The target was a winged helix-turn-helix transcriptional regulator from Haloarculaceae, or possibly one domain of it: MSVKQSSISSEWSYENIISLFRKSDEPVLTAPEVADVFGVSTQAANYRLKNLIDRGELKRKQVGGAAVVYWIPRT

The starting design was this antibody Fv (residues numbered sequentially along each chain, with H: for heavy, L: for light and no prefix for the target): VH: QVQLVQSGSEVKKPGASVTVSCKASGYTFTDDDMHWVRQAPGQGLEWIGWIRPSRGRTNYGQKFEDRVSMTRETSISTAYMELRSLRSDDTAVYYCLTDHLIDGYSVFYWGQGTLVTVSS VL: DIQMTQSPSTLSASVGDRVTITCRASQTISDYLAWYQQKPGKAPNILIYKASTLFNGVPARFSGGGSGTEFTLTISGLQPDDFATYYCQQIVDDPLTFGQGTKVEIK

This is the structural model for those sequences.
Amino acid sequence: MSVKQSSISSEWSYENIISLFRKSDEPVLTAPEVADVFGVSTQAANYRLKNLIDRGELKRKQVGGAAVVYWIPRT
Amino acid sequence: QVQLVQSGSEVKKPGASVTVSCKASGYTFTDDDMHWVRQAPGQGLEWIGWIRPSRGRTNYGQKFEDRVSMTRETSISTAYMELRSLRSDDTAVYYCLTDHLIDGYSVFYWGQGTLVTVSS
Amino acid sequence: DIQMTQSPSTLSASVGDRVTITCRASQTISDYLAWYQQKPGKAPNILIYKASTLFNGVPARFSGGGSGTEFTLTISGLQPDDFATYYCQQIVDDPLTFGQGTKVEIK
């Protein structure tokens, strides 16, 4: 497990999703990995990750059939 | 093609337990969350919870939290939902649903349903 | 939780009619809405996802519209096979929530 759950608030919010990416020791995360941290369905994670993409707060890349990785863009 | 095949109907007495199985095929079982929903006769659809088959993580609706257990056996691509301490108002058709992505949107495929009748 | 409200609860119609069912979400869900058809004794079948995209094999007389909080399912030229109950579902957040259903009955 590349992300320690004890270092991230468990509240299901956009702010805490971004905090997860900032505190992660992995350069990218997947929707299932985000979902696991917050105890939500993958569907709930997919929706909010897409909104963060649309806001410009994350980027994503498809790396296989259904496999997608997300990260915080460089400034 | 995605297919979910559920166990047969059950008749139970109040206070008993029931376990409904859901065998998946046509996709990688560990890739998708499995949800459970029920529908009482003539009523709408009520969410019970989900299981993530890869690690067995679960999330239950508050109404069911003390009485439901969801498990899976990945070697046979099968999910299980146990409902304990049955009451007459648990009479319903129970469905498994797989959360499968199409175009980045969740699309739910449904099992055929399992009728559970609770009567004395 | 995101509440989904359908209207009407029951709709009486004749073969050939155009019928419209509405669904409202308690908060914006963008276009993350699905429509289902359910016949007695059967599981719901997906008709529409992404608010307006027909699922493979669904007849073209079905159409979906809307985004945000207000959505419609329209059946143009109602057929005997279409007398069923219809549900909307939001696909944005836990728990899964559905509209109360709209029963389309033969007049």

Every structure and effect described here was predicted by a model, and however plausible, none was verified by measurement.

The first step took the starting design as its parent and made three swaps, H:R55N, H:N59P and L:I91L. Predicted binding afterwards was about the same. H:N55 hydrogen-bonded to the target's D36, which the arginine had only grazed, and H:P59 stayed peripheral. In CDR-L3, L:L91 kept the backbone hydrogen bond to Q43 and added packing there, while H:W50 lost its packing on G39. The gains and losses may have cancelled, and the parent stayed.

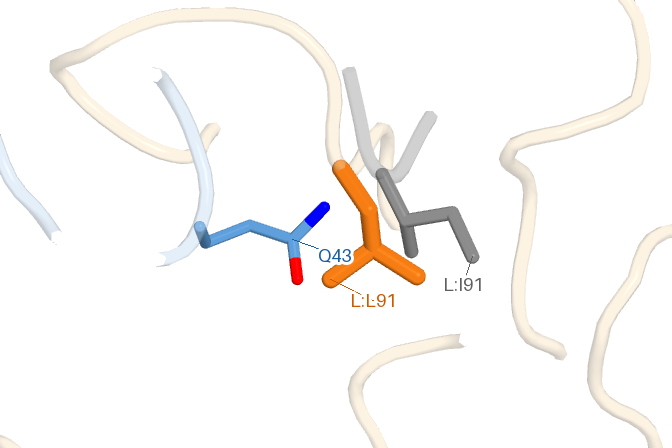
L:I91L beside the target's Q43, with the old side chain in gray, the new one in orange and target residues in blue. In every panel, a dashed line is a polar contact in that particular model; the text follows the consensus of the predictions, so the two can differ.

Step two combined L:Y32W, L:I91S and L:V92W. The way I read the prediction, this was a large loss for binding. L:Y32 and L:V92 had both rested against Y47, on a target helix, and the variant could no longer be placed with confidence. Two tryptophans may have crowded that tyrosine, though no single swap could be blamed.

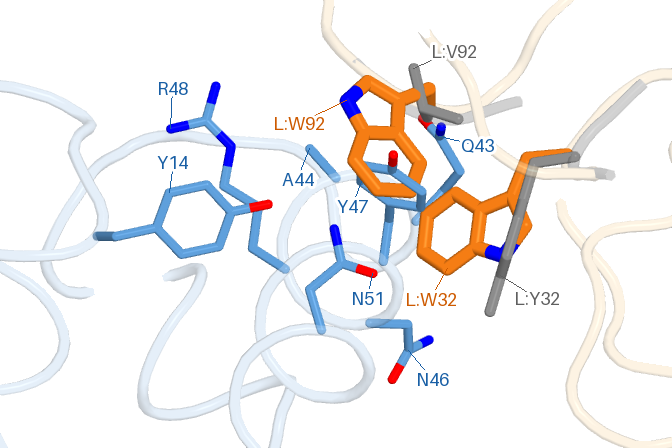
L:Y32W and L:V92W laid onto the parent's pose, near Q43, Y47 and N51.

Step three brought H:W50Y, H:D99T, H:S106I and L:I91R. With these, modelled binding came out far weaker than for the parent. H:W50 had covered the G39–S41 loop, and the other three residues had all met Q43. No reliable pose emerged, so I could only suspect that the larger isoleucine and arginine overfilled the space around that glutamine.

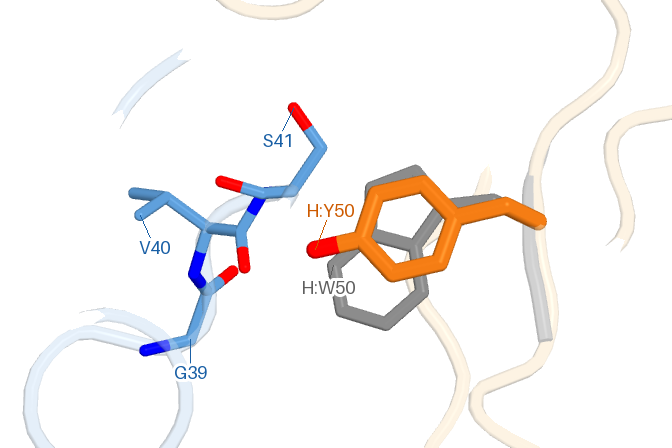
H:W50Y laid onto the parent's pose, against G39, V40 and S41.

Next came L:D94L alone. Relative to the parent, it greatly weakened the predicted association with the target. This CDR-L3 aspartate had hydrogen-bonded to both the backbone and the side chain of S41. A leucine side chain cannot accept hydrogen bonds, which probably explained why the model found no convincing pose.

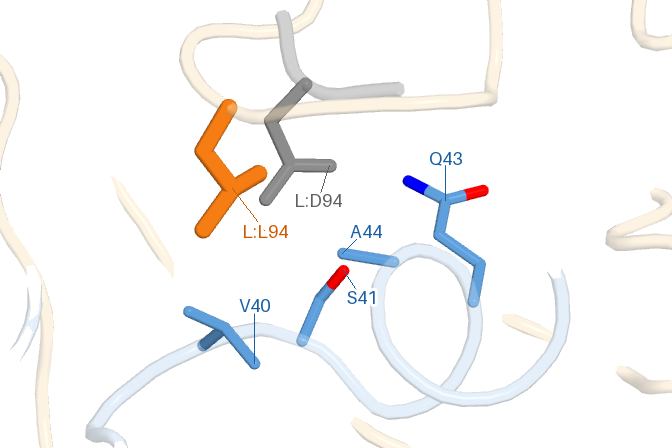
L:D94L beside V40, S41, Q43 and A44.

Step five made H:D33V, H:H35N, H:R55W and H:R57N. Computed binding after these swaps was much weaker. H:D33 had hydrogen-bonded to the backbone of T42, and H:R57 to that of D36, while the other two had made only glancing contact. The pose became uncertain. Replacing a polar anchor in CDR-H1 with valine was a plausible cause, but it was not tested alone.

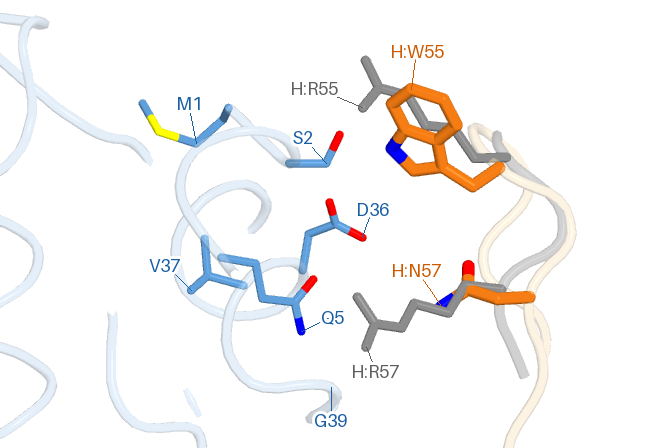
H:R57N and H:R55W near M1, D36 and G39.

Step six was L:D93N. As I saw it, the model made this a heavy loss for binding. The aspartate had formed a salt bridge with R48 and a hydrogen bond with W12, and the variant had no trustworthy pose. Asparagine has nearly the same shape but no charge, so the charge seemed to matter in this parent.

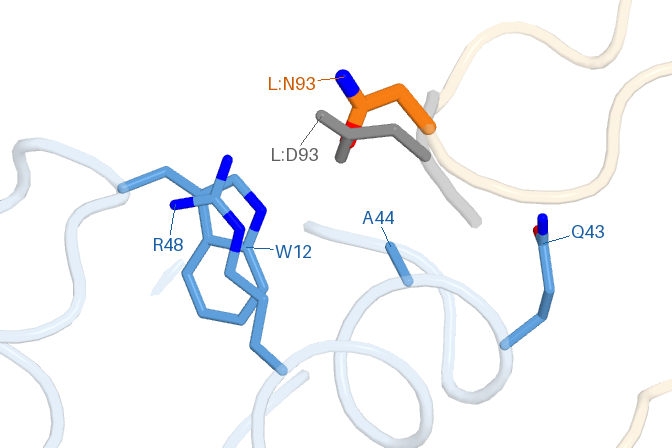
L:D93N with W12, A44 and R48.

Step seven was L:I91G. With it, predicted binding came out far stronger than for the parent. Glycine gave up the backbone hydrogen bond to Q43 and only brushed Q43 and Y47, while H:G104 in CDR-H3 gained a backbone hydrogen bond to N46. That trade hardly explained so large an effect. My inference was that removing the side chain let the loops settle more closely around the target helix. This variant became the parent.

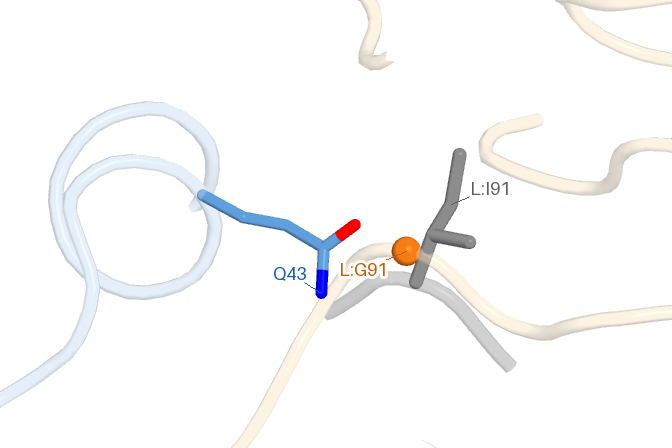
L:I91G next to Q43.

Then came L:V92Y. Relative to the new parent, it sharply weakened the modelled association. Valine had packed against Y47, and with tyrosine there the complex could not be confidently modelled. Tryptophan here had also been part of a large loss, so the spot probably lacked room for an aromatic ring.

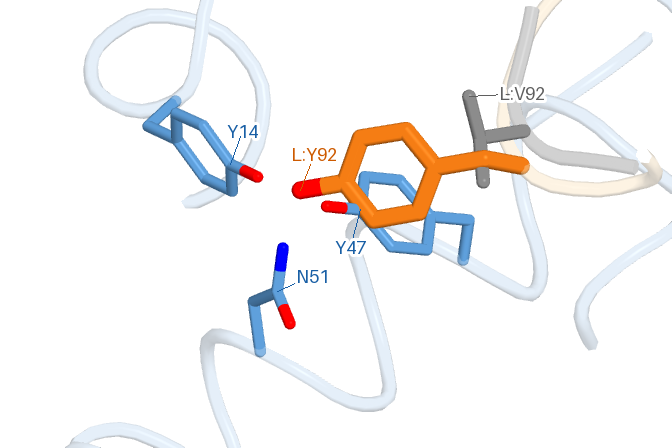
L:V92Y laid onto the parent's pose, near Y14, Y47 and N51.

Step nine was L:F55H, in CDR-L2. Expected binding after the swap was essentially unchanged. Neither residue made lasting contact with the target, which fitted the result, and the parent was kept.

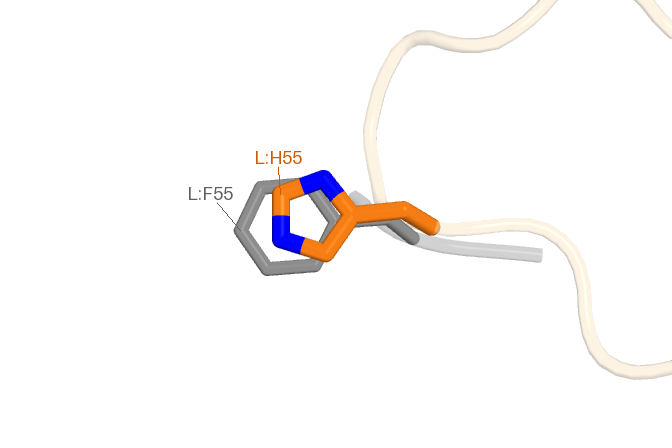
L:F55H, with no target residue close enough to be drawn.

Step ten combined H:H35Q, H:R57Y, H:N59Y and H:D99T. To my eye, the prediction amounted to a loss for binding. The tyrosines gave up hydrogen bonds to the backbone of D36 and G39 in return for a light touch on V3 and packing on K4. The other two positions remained marginal. Elsewhere, hydrogen bonds from H:R52, H:G104 and H:S106 disappeared, and the new contacts at Q43 and N46 apparently did not compensate.

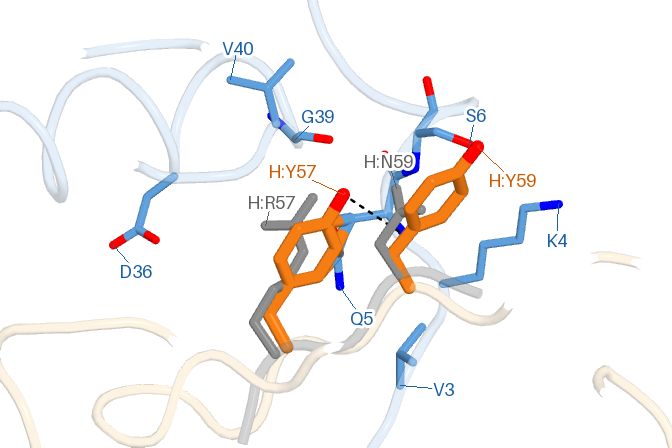
H:R57Y and H:N59Y near V3, K4, D36 and G39.

Step eleven made H:R55M, H:R57L and L:L96G. With these, computed binding came out far below the parent's. In this parent H:R55 had formed a salt bridge with D36, which methionine reduced to packing. H:L57 lost the hydrogen bond to D36's backbone, and L:G96 lost a faint contact with Q43. Removing two positive charges beside an aspartate looked costly, though the glycine may have contributed.

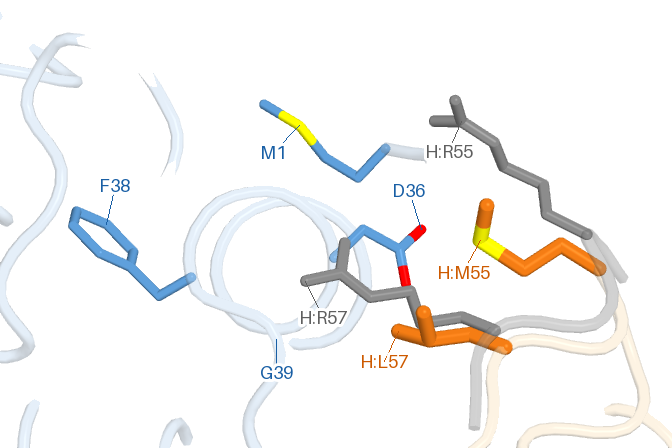
H:R57L and H:R55M around M1, D36 and G39.

Step twelve was H:W50T. Relative to the parent, it did not appreciably alter the predicted association. Threonine lost all the tryptophan's packing on G39, V40 and S41, and H:R52 traded its hydrogen bond to V40's backbone for packing on P32. The large ring therefore seemed dispensable despite its contacts. Still, the parent remained, with its tryptophan.

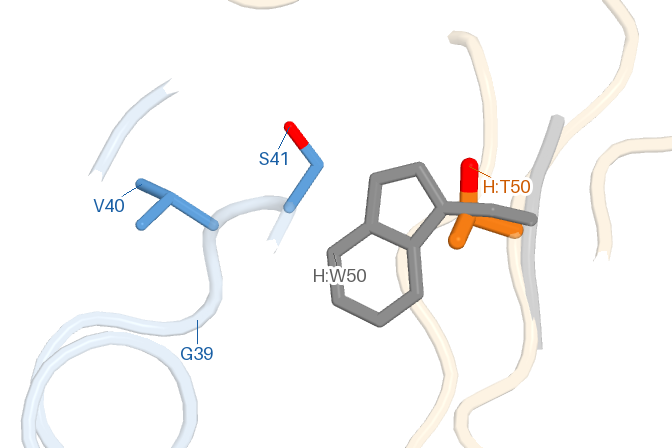
H:W50T facing G39, V40 and S41.

Step thirteen brought H:D32E, H:L101N, H:F108Y and L:S30D. Modelled binding afterwards was stronger. H:Y108, with its added hydroxyl, hydrogen-bonded to and packed against Q43, which phenylalanine had only skimmed. L:D30 did likewise with Y47. H:E32 stayed clear of the target, and H:N101 just reached N46. Q43 also gained hydrogen bonds from L:Q89 and the L:D93 backbone, while those from H:G104 to N46 and H:S106 to Q43 were lost. Better polar pairing probably helped, although no swap was isolated. All four entered the parent.

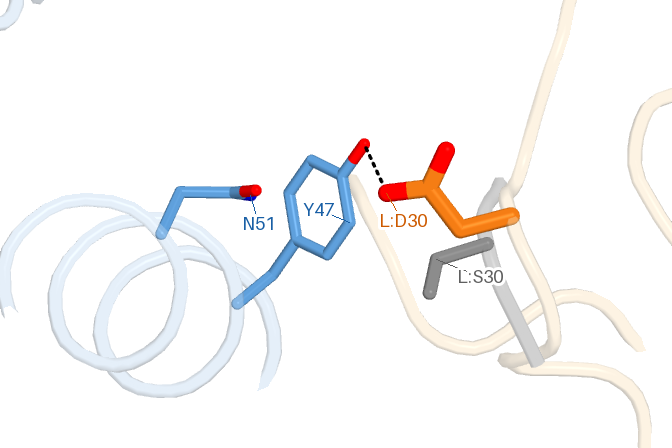
L:S30D beside Y47 and N51.

Step fourteen made H:W50A, L:D30E, L:D93Y and L:D94E. The way I saw it, this was a major predicted loss for binding. Both glutamates still packed, but lost the hydrogen bonds that the shorter aspartates had made to Y47 and S41. L:Y93 lost the backbone bond to Q43, and H:A50 no longer reached the target. The pose shifted, breaking the salt bridge between H:R52 and D36. Since H:W50T had been tolerated, I suspected the light-chain swaps most: the right charge may not have sufficed at the wrong length.

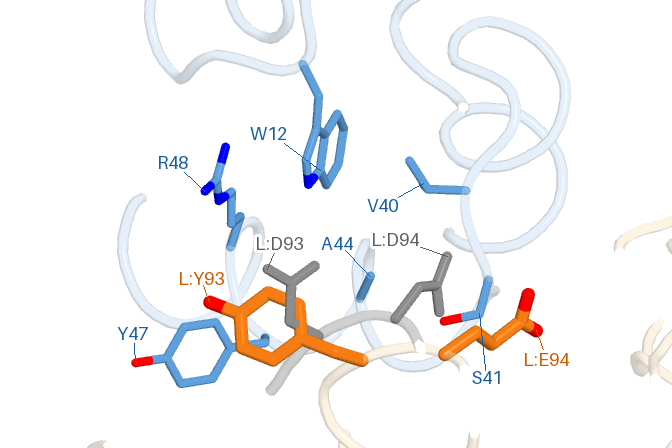
L:D93Y and L:D94E near S41, Y47 and R48.

Step fifteen combined H:N101S, H:S106W, H:Y108F and L:L96K. With them, expected binding came out much weaker than for the parent. H:W106 spread across T42, Q43 and N46, and both its backbone and L:K96 hydrogen-bonded to Q43, while H:S101 stayed peripheral. But H:F108 and the L:D93 backbone lost their bonds to Q43, and H:D33 stopped packing on T42. The bulky newcomers may have displaced better-fitting partners.

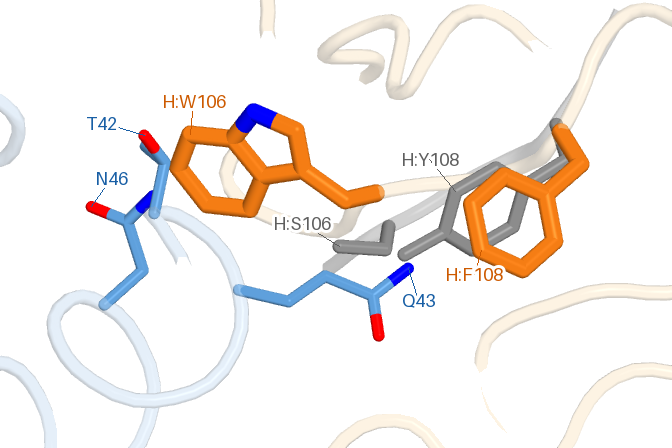
H:S106W and H:Y108F around T42, Q43 and N46.

Step sixteen made H:R57I, L:F55H and L:P95L. Relative to the parent, they strengthened the predicted association. H:I57 gave up the hydrogen bond to D36's backbone, L:H55 again stayed away from the target, and L:L95 lightly touched Q43. Next door, the backbones of L:D93 and L:D94 gained hydrogen bonds to S41. L:D94 also began packing on V40, while losing its packing on S41 and its bond to that side chain. Removing proline may have freed CDR-L3 to rearrange, but that swap was never tested alone. All three were carried forward.

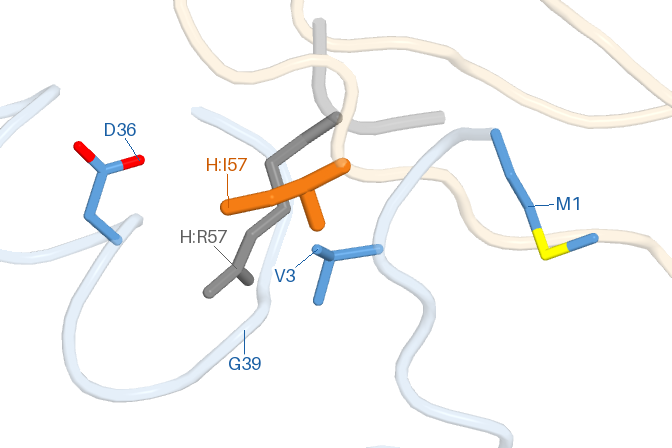
H:R57I near V3, D36 and G39.

Step seventeen was H:G56Q, H:S106G and L:G91M. Computed binding after these swaps was far weaker. H:Q56 lost a slight contact with V3, and H:G106 lost the serine's packing on Q43. L:M91 packed on Q43, but the backbone bond from L:D93 to S41 vanished. This fitted the idea that L:91 was best left without a side chain, although the other swaps could have shared the blame.

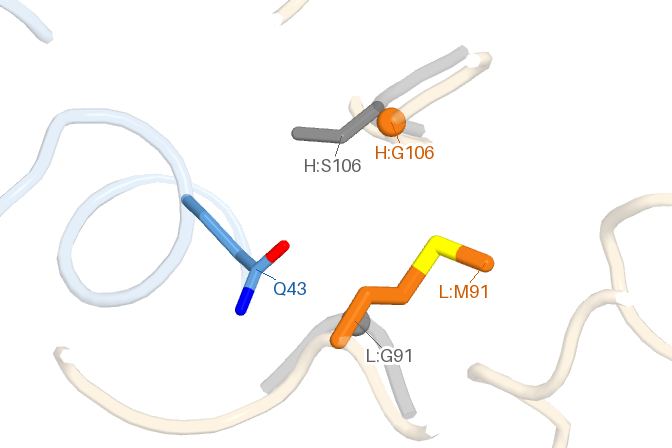
L:G91M and H:S106G beside Q43.

The best design overall was the one from step sixteen, carrying H:D32E, H:R57I, H:L101N, H:F108Y, L:S30D, L:F55H, L:I91G and L:P95L. It had a confidently modelled interface and was predicted to bind far better than the start: VH: QVQLVQSGSEVKKPGASVTVSCKASGYTFTDEDMHWVRQAPGQGLEWIGWIRPSRGITNYGQKFEDRVSMTRETSISTAYMELRSLRSDDTAVYYCLTDHNIDGYSVYYWGQGTLVTVSS VL: DIQMTQSPSTLSASVGDRVTITCRASQTIDDYLAWYQQKPGKAPNILIYKASTLHNGVPARFSGGGSGTEFTLTISGLQPDDFATYYCQQGVDDLLTFGQGTKVEIK

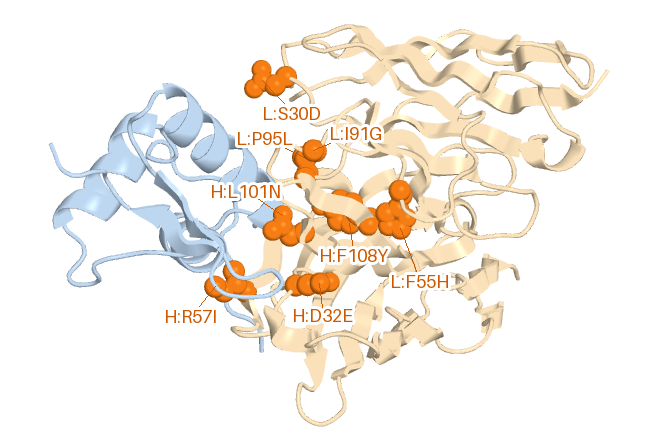
The whole final complex, with the target in pale blue, the binder in pale orange and side chains that differ from the start as orange spheres.

So what did this target want? The predictions favored a close, largely polar fit around S41, T42, Q43 and Y47. At Q43 they favored hydrogen bonds from H:Y108, L:Q89 and the L:D93 backbone, with a small serine at H:106 and, most clearly, glycine at L:91. T42 was held by two aspartates, H:D33 and H:D99, and S41 by L:D94 and the neighboring backbone. Y47 suited a short acid at L:30, tyrosine at L:32 and a compact valine at L:92. At the edges, H:R52 paired with D36 and H:E65 with K4. There was more freedom at H:50 and L:55, and H:57 could do without arginine.

The predictions argued against an aromatic ring at L:92, a hydrophobic replacement for L:D94, and neutralizing L:D93, at least while it paired with R48. Less directly, from swaps made in groups, they argued against lengthening the light-chain aspartates, removing both arginines at H:55 and H:57, and crowding Q43 with large side chains, even ones that added contacts.